# Mutating a minibinder against a nuclear transport factor 2 family protein

A surface that mixes aromatic rings and prolines with charged side chains sets a binder two chemical tasks: covering the nonpolar groups while leaving the charges either paired or in water. The site considered here is such a surface, on a nuclear transport factor 2 family protein from Pseudomonadota. All structures and binding outcomes below are computed, and none is measured.

Target sequence: MQTIKRNILFLLGLVFVSQLSFADELKQQVWDTELAFAKSMQQRDLAAFSQFIDEEAIFFNGEDTLTGKTQIVAYWQRFFKGEVAPFSWQPQLVVVLDSGNLAHSSGPVMAPNGKAFMQFNSVWRRNPDGHWRIVFDKGAPLPPATDS

Starting binder sequence: SVDFAEILEGLMSNAEKLPPEVMVKGLEKAIDFLKEKLAEAEEAGDNSEAAITYRGDLKFLIDLYKVWKEQLEEEAAAQ

Co-folded model of the target and the binder:
Amino acid sequence: MQTIKRNILFLLGLVFVSQLSFADELKQQVWDTELAFAKSMQQRDLAAFSQFIDEEAIFFNGEDTLTGKTQIVAYWQRFFKGEVAPFSWQPQLVVVLDSGNLAHSSGPVMAPNGKAFMQFNSVWRRNPDGHWRIVFDKGAPLPPATDS
Amino acid sequence: SVDFAEILEGLMSNAEKLPPEVMVKGLEKAIDFLKEKLAEAEEAGDNSEAAITYRGDLKFLIDLYKVWKEQLEEEAAAQ
């Protein structure tokens, strides 16, 4: 009886550890995907940028929305003209739903002078092939500075 | 007749080279230009593709303008 209880507890511990390792892997995948998405802007590569966008994605554009990949790419191509990217971004926080099928990433958006001026917020969806595509994008203002 | 891509190229070429005062004035002129284009497009309809486009462009420039405006105010306070 004690041996059976120890074996059950050991097996439960292995399942728990396996779930934590998988969650860390998915978080890293989303982090790396957001980095690659941001890198497409720095590389002036609209085609690479487009590959990250889900066919049904919605990007917020102030009070308006860009609905679907075609409309998003048609608008965003303006930021890919010229040799210098008009802004940059990098992930600062990534969280993945327990289901492993949706994730949220956020971080600073940097102006050309290197100063953060916005916060990006992305929602990523995991496809059956294991690739992540962005389904929502919404900018937000930086939080107010708090000196005290 | 300057379009948004030309405005962006001008800003990117000068972002680290010009004093904040010059950047602020340039951005103000670009913002005023886009406000005029938006007003013309909104006469055709609030949900027109042109109006949606100019609203997005204008918001982006205003957010960037605030960056240099804040830098200018910080430099004035330091003197």

The 79-residue binder meets the target through helices 1 and 3. Each step mutates the current lead, initially the starting design, and its mutations are carried forward only if the variant becomes the new lead. Mutated residues always belong to the binder.

## Step 1

In p.Glu9Phe + p.Met12Gly + p.Thr53Arg, the original Glu9 rests against target Gly82, Met12 covers target Val84, Pro86 and Pro112, and Thr53 grazes target Tyr75 and Arg78. Carrying these mutations, the binder is probably far weaker than the current lead. No reliable binding mode emerges. Glycine removes a nonpolar side chain and tends to destabilize helices, a plausible contributor.

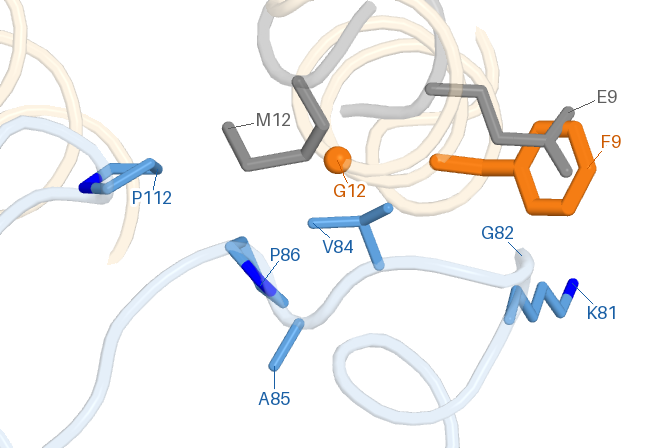
Binder p.Met12Gly and p.Glu9Phe near target Gly82, Val84, Pro86 and Pro112, with old side chains gray, new ones orange and target residues blue. Each close-up shows one of several predicted models, with close polar atoms joined by dashes; the text goes by what most predictions agree on, which may be fewer bonds.

## Step 2

The mutations p.Ala15Asn + p.Leu64Val + p.Glu70Gln replace contacts with target Pro112 and Phe117 and a salt bridge to target Lys115, respectively. With them, the binder is predicted to grip the target much worse. Asn15 and Val64 keep their partners, but neutral Gln70 has none. The lost charge pair may matter, as may valine's shorter reach.

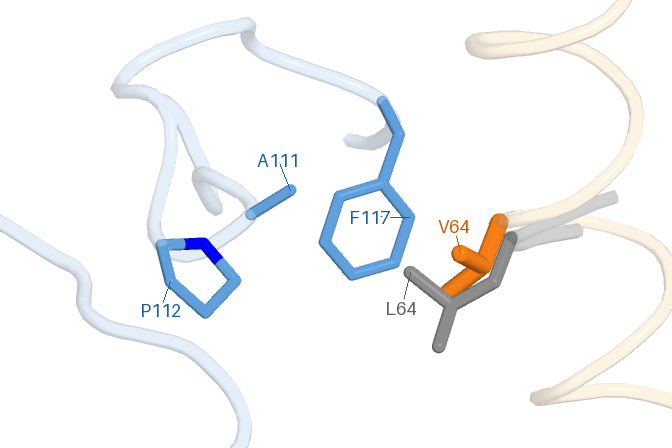
Binder p.Leu64Val near target Ala111, Pro112 and Phe117.

## Step 3

In p.Ala15Asp + p.Ile52Val + p.Glu70Arg, the outgoing residues meet target Pro112, Asp64 and Lys115, respectively. The variant's predicted affinity decreases sharply. Its placement is uncertain, but an arginine facing target Lys115 could turn attraction into repulsion.

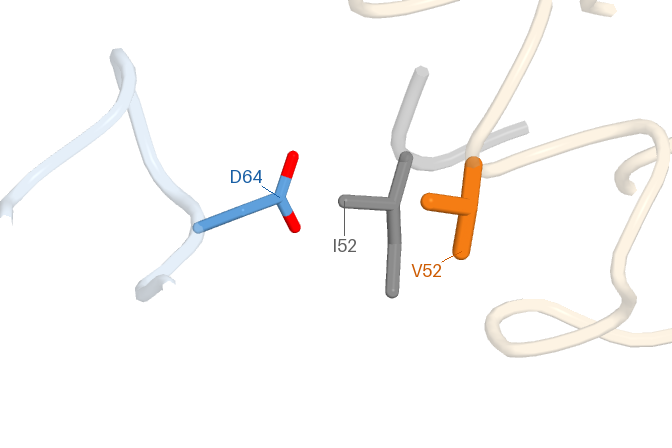
Binder p.Ile52Val near target Asp64, with the variant laid onto the earlier pose.

## Step 4

The set p.Arg55Tyr + p.Leu64Val + p.Glu70Arg changes the salt-bridge partners of target Asp64 and Lys115, along with a leucine on target Phe117. Its computed affinity, set against the current lead, comes out far behind. No dependable complex is modelled, perhaps because neither charge pair can form.

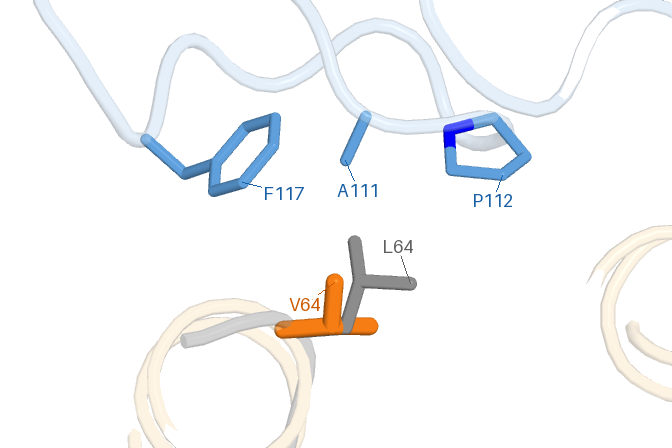
Binder p.Leu64Val near target Pro112 and Phe117, with the variant laid onto the earlier pose.

## Step 5

In p.Met12Tyr + p.Gly56Leu + p.Glu70Gln, Met12 starts on target Val84, Pro86 and Pro112, Gly56 skims target Asn61 and Tyr75, and Glu70 pairs with target Lys115. The variant is predicted to lose affinity. Tyr12 adds a hydrogen bond to the target's Pro86 backbone, and Leu56 lies against target Asn61, Leu66 and Tyr75. These gains may fail to offset the missing salt bridge.

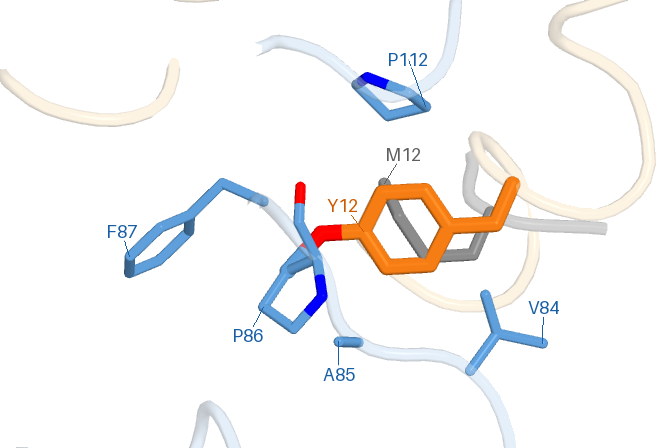
Binder p.Met12Tyr near target Val84, Ala85, Pro86 and Pro112.

## Step 6

With p.Phe4Arg + p.Asp63Glu + p.Val67Tyr, the residues replaced are Phe4 on target Arg78 and Phe79, Asp63 on target Phe117, and Val67 against target Ala111, Lys115 and Phe117. This binder is probably much weaker than the current lead. Its position is unresolved; Arg4 could repel target Arg78, and tyrosine may be too bulky for valine's place.

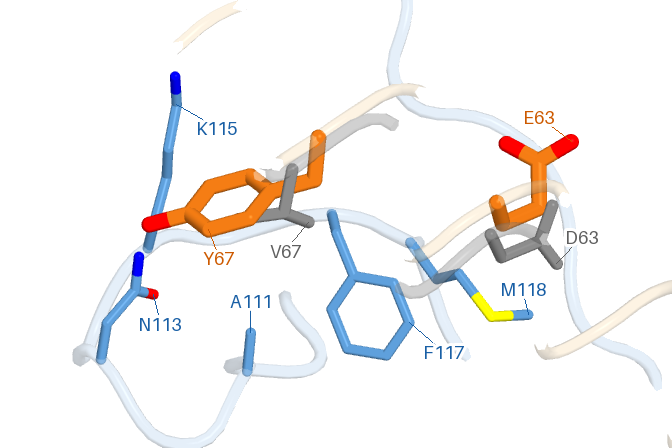
Binder p.Val67Tyr and p.Asp63Glu near target Ala111, Lys115 and Phe117, with the variant laid onto the earlier pose.

## Step 7

The mutations p.Ala5Tyr + p.Met12Trp + p.Val67Phe put rings in place of residues touching target Lys81, Pro86 and Phe117, respectively. The binder is expected to grip far worse. Tyr5 and Trp12 hydrogen-bond to the target backbone, but the binder shifts and its Phe60 leaves target Phe79. The added bulk may prevent the original seating.

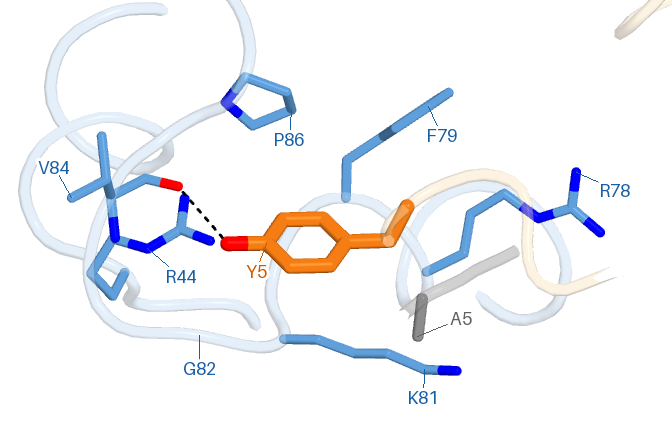
Binder p.Ala5Tyr near target Phe79, Lys81, Gly82 and Val84.

## Step 8

In p.Arg55Lys + p.Phe60Met + p.Glu70Tyr, Arg55 and Glu70 originally pair with target Asp64 and Lys115, while Phe60 sits against target Phe79, Pro86 and Phe87. Predicted affinity falls steeply. No convincing arrangement is found. Lysine preserves its charge, but tyrosine cannot replace glutamate's, and flexible methionine may fit the aromatic patch poorly.

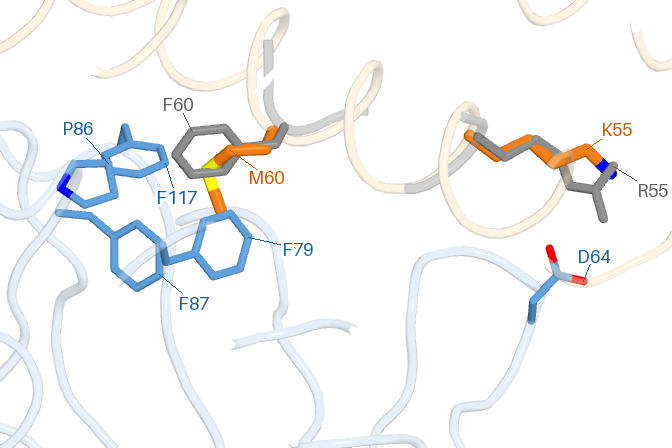
Binder p.Phe60Met and p.Arg55Lys near target Asp64, Phe79, Pro86 and Phe87.

## Step 9

The set p.Ile52Glu + p.Lys59Phe + p.Gln71Glu alters contacts with target Asp64 and Gly62 and a hydrogen bond to target Asn113, respectively. Against the current lead, its modelled affinity comes out far behind. Phe59 and Glu71 retain their interactions, but Glu52 brings a negative charge close to target Asp64, a likely penalty.

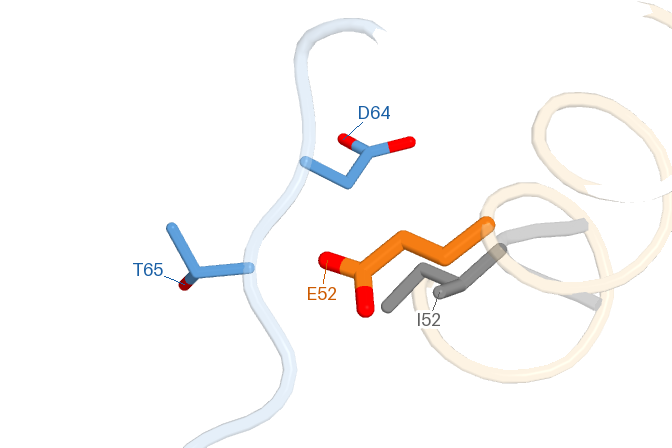
Binder p.Ile52Glu near target Asp64 and Thr65.

## Step 10

In p.Glu9Asp + p.Thr53Ser + p.Trp68Tyr, Glu9 starts against target Gly82, Thr53 brushes target Tyr75 and Arg78, and Trp68 lies on target Pro112. The variant is predicted to gain affinity and becomes the current lead.

Asp9 now meets target Lys81, Ser53 settles against target Tyr75, and Tyr68 adds a hydrogen bond to the target's Asn113 backbone. Binder Glu6 also forms a salt bridge with target Lys81. Smaller side chains of similar chemistry may permit a closer fit, although no mutation can be credited individually.

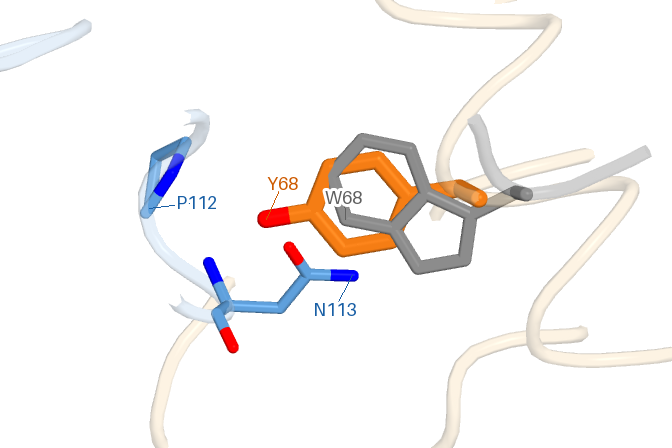
Binder p.Trp68Tyr near target Pro112 and Asn113.

## Step 11

Of the positions in p.Leu18Ser + p.Leu61Ile + p.Val67Ala, only Val67 consistently touches the target, at Ala111, Lys115 and Phe117. Carrying these mutations, the binder is probably about as strong as the current lead, which stays in place. Ala67 still meets target Phe117, and its backbone hydrogen-bonds to target Asn113. This position appears to accept a smaller side chain more readily than a ring.

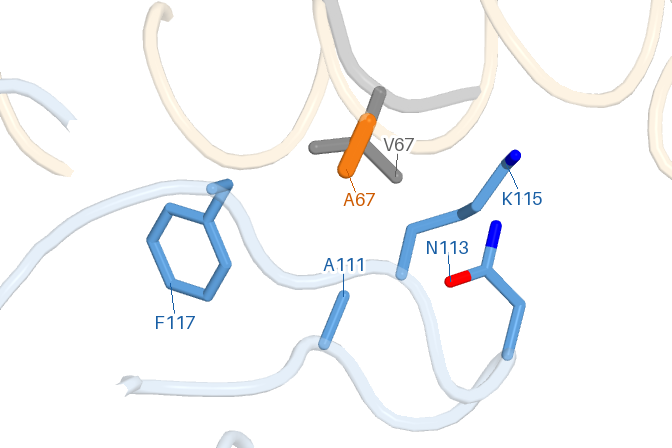
Binder p.Val67Ala near target Ala111, Asn113, Lys115 and Phe117.

## Step 12

The mutations p.Ala5Lys + p.Glu6Asn + p.Asp9Ser all affect neighbors of target Lys81: Glu6 forms the salt bridge, and Ala5 also touches target Arg78. With them, the binder is predicted to grip worse. Lys5 and Ser9 stay in contact, while Asn6 hardly reaches the target. Removing two acids and adding a base probably suits this positive patch poorly.

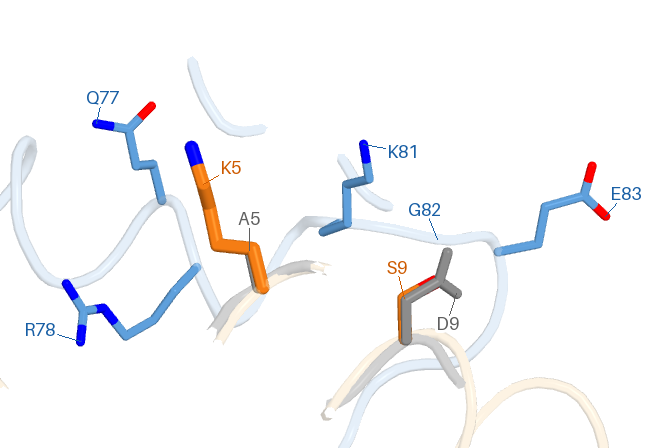
Binder p.Ala5Lys and p.Asp9Ser near target Arg78, Lys81 and Gly82.

## Step 13

None of the residues replaced in p.Asn14Gln + p.Gly26Lys + p.Leu61Ile has a persistent target contact. The variant's predicted affinity increases, and it becomes the current lead.

The new residues also stay off the interface. Binder Leu64 regains a contact with target Phe117 lost in step 10, while Glu6 loses its salt bridge. Contacts do not readily explain the gain. Glutamine and lysine favor helices more than asparagine and glycine do, so a steadier fold is one possibility.

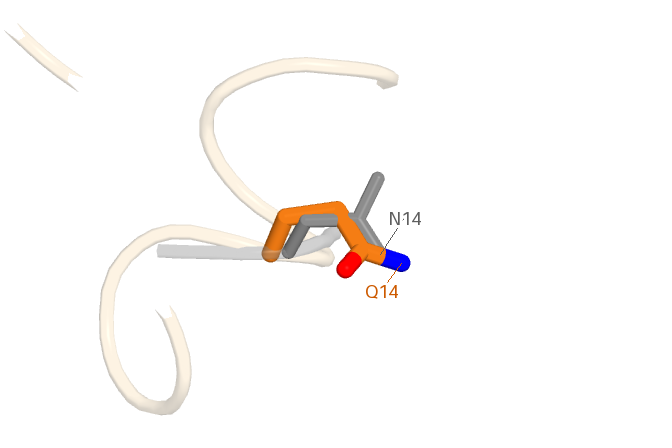
Binder p.Asn14Gln, with no target residue close enough to be drawn.

## Step 14

In p.Phe4Tyr + p.Arg55Tyr + p.Gln71Asn, Phe4 starts against target Arg78, Arg55 pairs with target Asp64, and Gln71 hydrogen-bonds to target Asn113. The computed affinity comes out far behind that of the current lead. No trustworthy placement results. Tyrosine cannot supply the salt bridge, and asparagine may fall short of glutamine's partner.

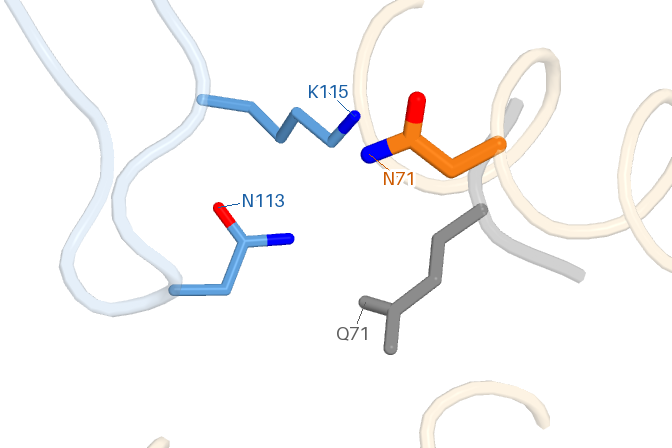
Binder p.Gln71Asn near target Asn113 and Lys115.

## Step 15

The set p.Phe4Gln + p.Leu8Tyr + p.Asp63Val replaces Phe4 on target Arg78, Leu8 on target Phe79 and Pro86, and Asp63 on target Phe117. The variant is predicted to lose much affinity. Gln4 and Val63 keep their partners, but Tyr8 trades target Pro86 for Arg78, and binder Glu6 and Asp9 leave target Lys81. The larger ring may push helix 1 out of place.

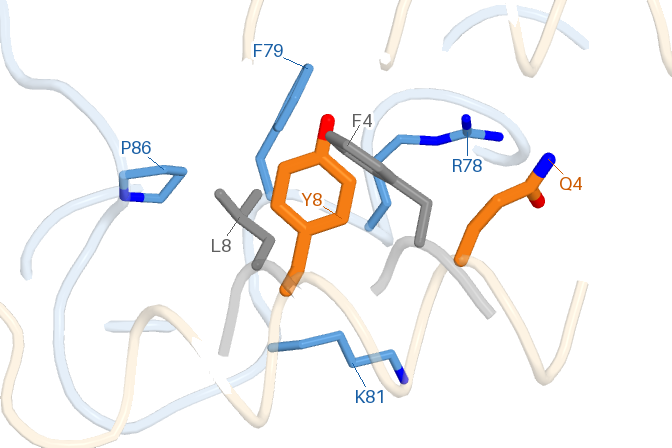
Binder p.Leu8Tyr and p.Phe4Gln near target Arg78, Phe79 and Pro86.

## Step 16

In p.Ala5Tyr + p.Phe60Leu + p.Asp63Tyr, Ala5 initially touches target Arg78 and Lys81, Phe60 covers target Phe79, Pro86 and Phe87, and Asp63 meets target Phe117. This binder is probably far weaker than the current lead. Both tyrosines keep the old partners, whereas Leu60 exchanges target Pro86 for Phe117. As with methionine, losing the flat ring may spoil the fit.

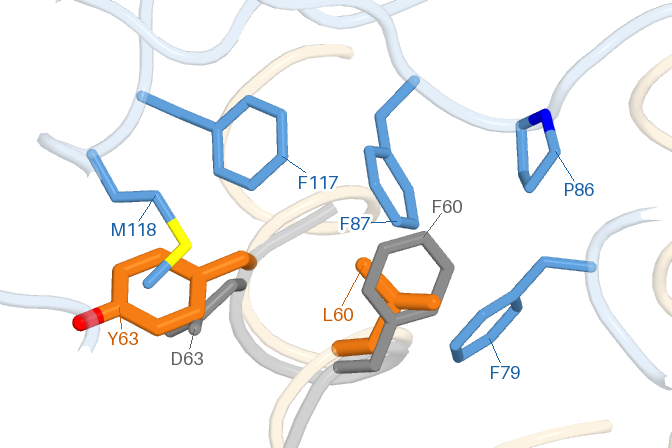
Binder p.Phe60Leu and p.Asp63Tyr near target Phe79, Pro86, Phe87 and Phe117.

## Step 17

The mutations p.Glu6Gln + p.Ile52Glu + p.Asp63Phe alter contacts with target Lys81, Asp64 and Phe117, respectively. With them, the binder is expected to grip much worse. It shifts, Gln6 and Glu52 disengage, and Phe63 moves to target Met118. Repulsion between Glu52 and target Asp64 could contribute, as could the new ring's bulk.

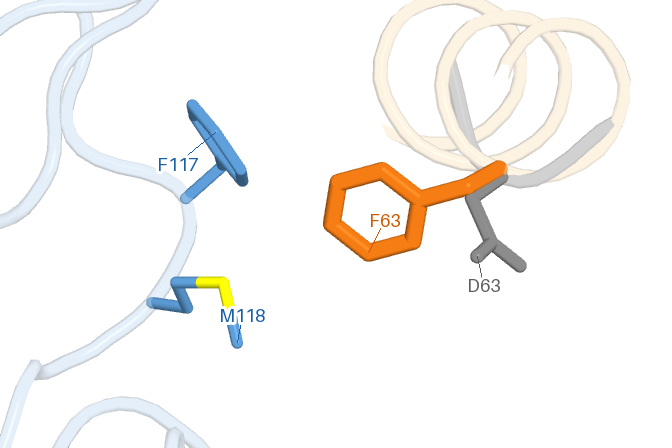
Binder p.Asp63Phe near target Phe117 and Met118, with the old binder laid onto the new pose.

## Step 18

In p.Phe4Leu + p.Ala15Ser + p.Ile52Thr, Phe4 lies on target Arg78, Ala15 grazes target Pro112, and Ile52 meets target Asp64. The variant's predicted affinity decreases. The replacements keep these contacts, and Leu4 adds target Phe79, but binder Glu6, Asp57 and Leu64 lose packing against target Lys81, Arg78 and Phe117, respectively. A generally looser fit is a possible cause.

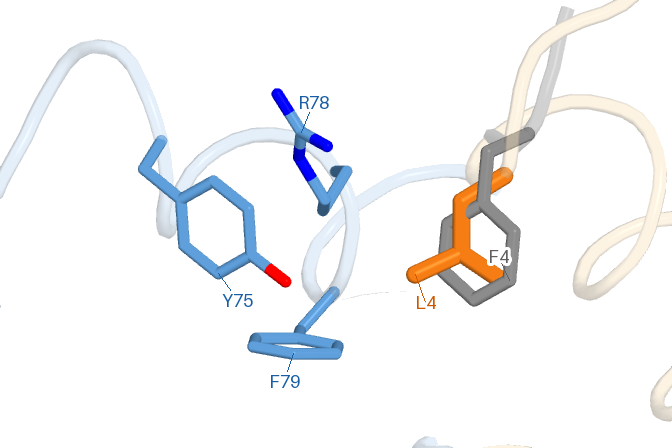
Binder p.Phe4Leu near target Tyr75, Arg78 and Phe79.

## The resulting design

The best design is the step 13 variant, p.Glu9Asp + p.Asn14Gln + p.Gly26Lys + p.Thr53Ser + p.Leu61Ile + p.Trp68Tyr. It is predicted to bind far better than the starting design, with a confidently modelled interface.

Final binder sequence: SVDFAEILDGLMSQAEKLPPEVMVKKLEKAIDFLKEKLAEAEEAGDNSEAAISYRGDLKFIIDLYKVYKEQLEEEAAAQ

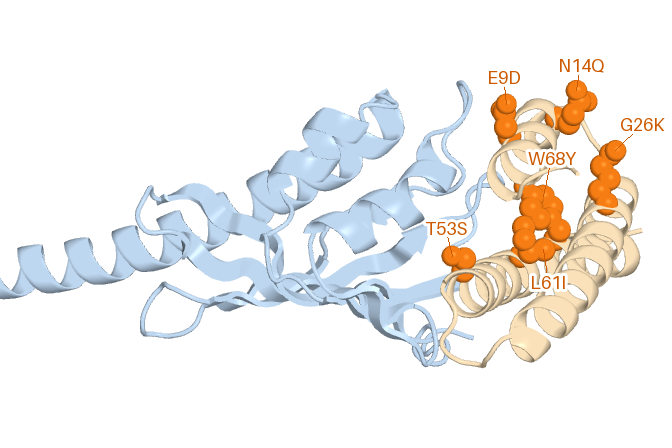
The final complex, with the target pale blue, the binder pale orange and side chains that differ from the start as orange spheres.

## What this target asks of a binder

The predictions favor a nonpolar center: binder Phe60 against target Phe79, Pro86 and Phe87, flanked by aliphatic Leu8 and Met12 around target Pro86. Binder Leu64 and a small residue at 67, valine or alanine, cover target Phe117. Phenylalanine is preferred at binder position 4, beside target Arg78.

Around this center, they favor complementary charges. Binder Arg55 pairs with target Asp64, Asp57 with target Arg78, and Glu74 with target Lys115, while binder Glu6 and Asp9 lie beside target Lys81. Hydrogen bonds run from binder Asp57 to target Tyr75 and from binder Gln71 to target Asn113. Asp57 and Glu74 are never mutated, so their roles rest on contacts alone. The favored design also has Ser53 against target Tyr75 and Tyr68 against target Asn113.

Every variant replacing binder Ile52, Asp63 or Glu70 is predicted to bind worse, although Glu70 has no persistent contact in the final model. The predictions also disfavor new rings at binder positions 5, 8, 12, 63 and 67, an acid beside target Asp64, and added bases facing target Arg78, Lys81 or Lys115. Because mutations always arrive in groups, these preferences remain inferences.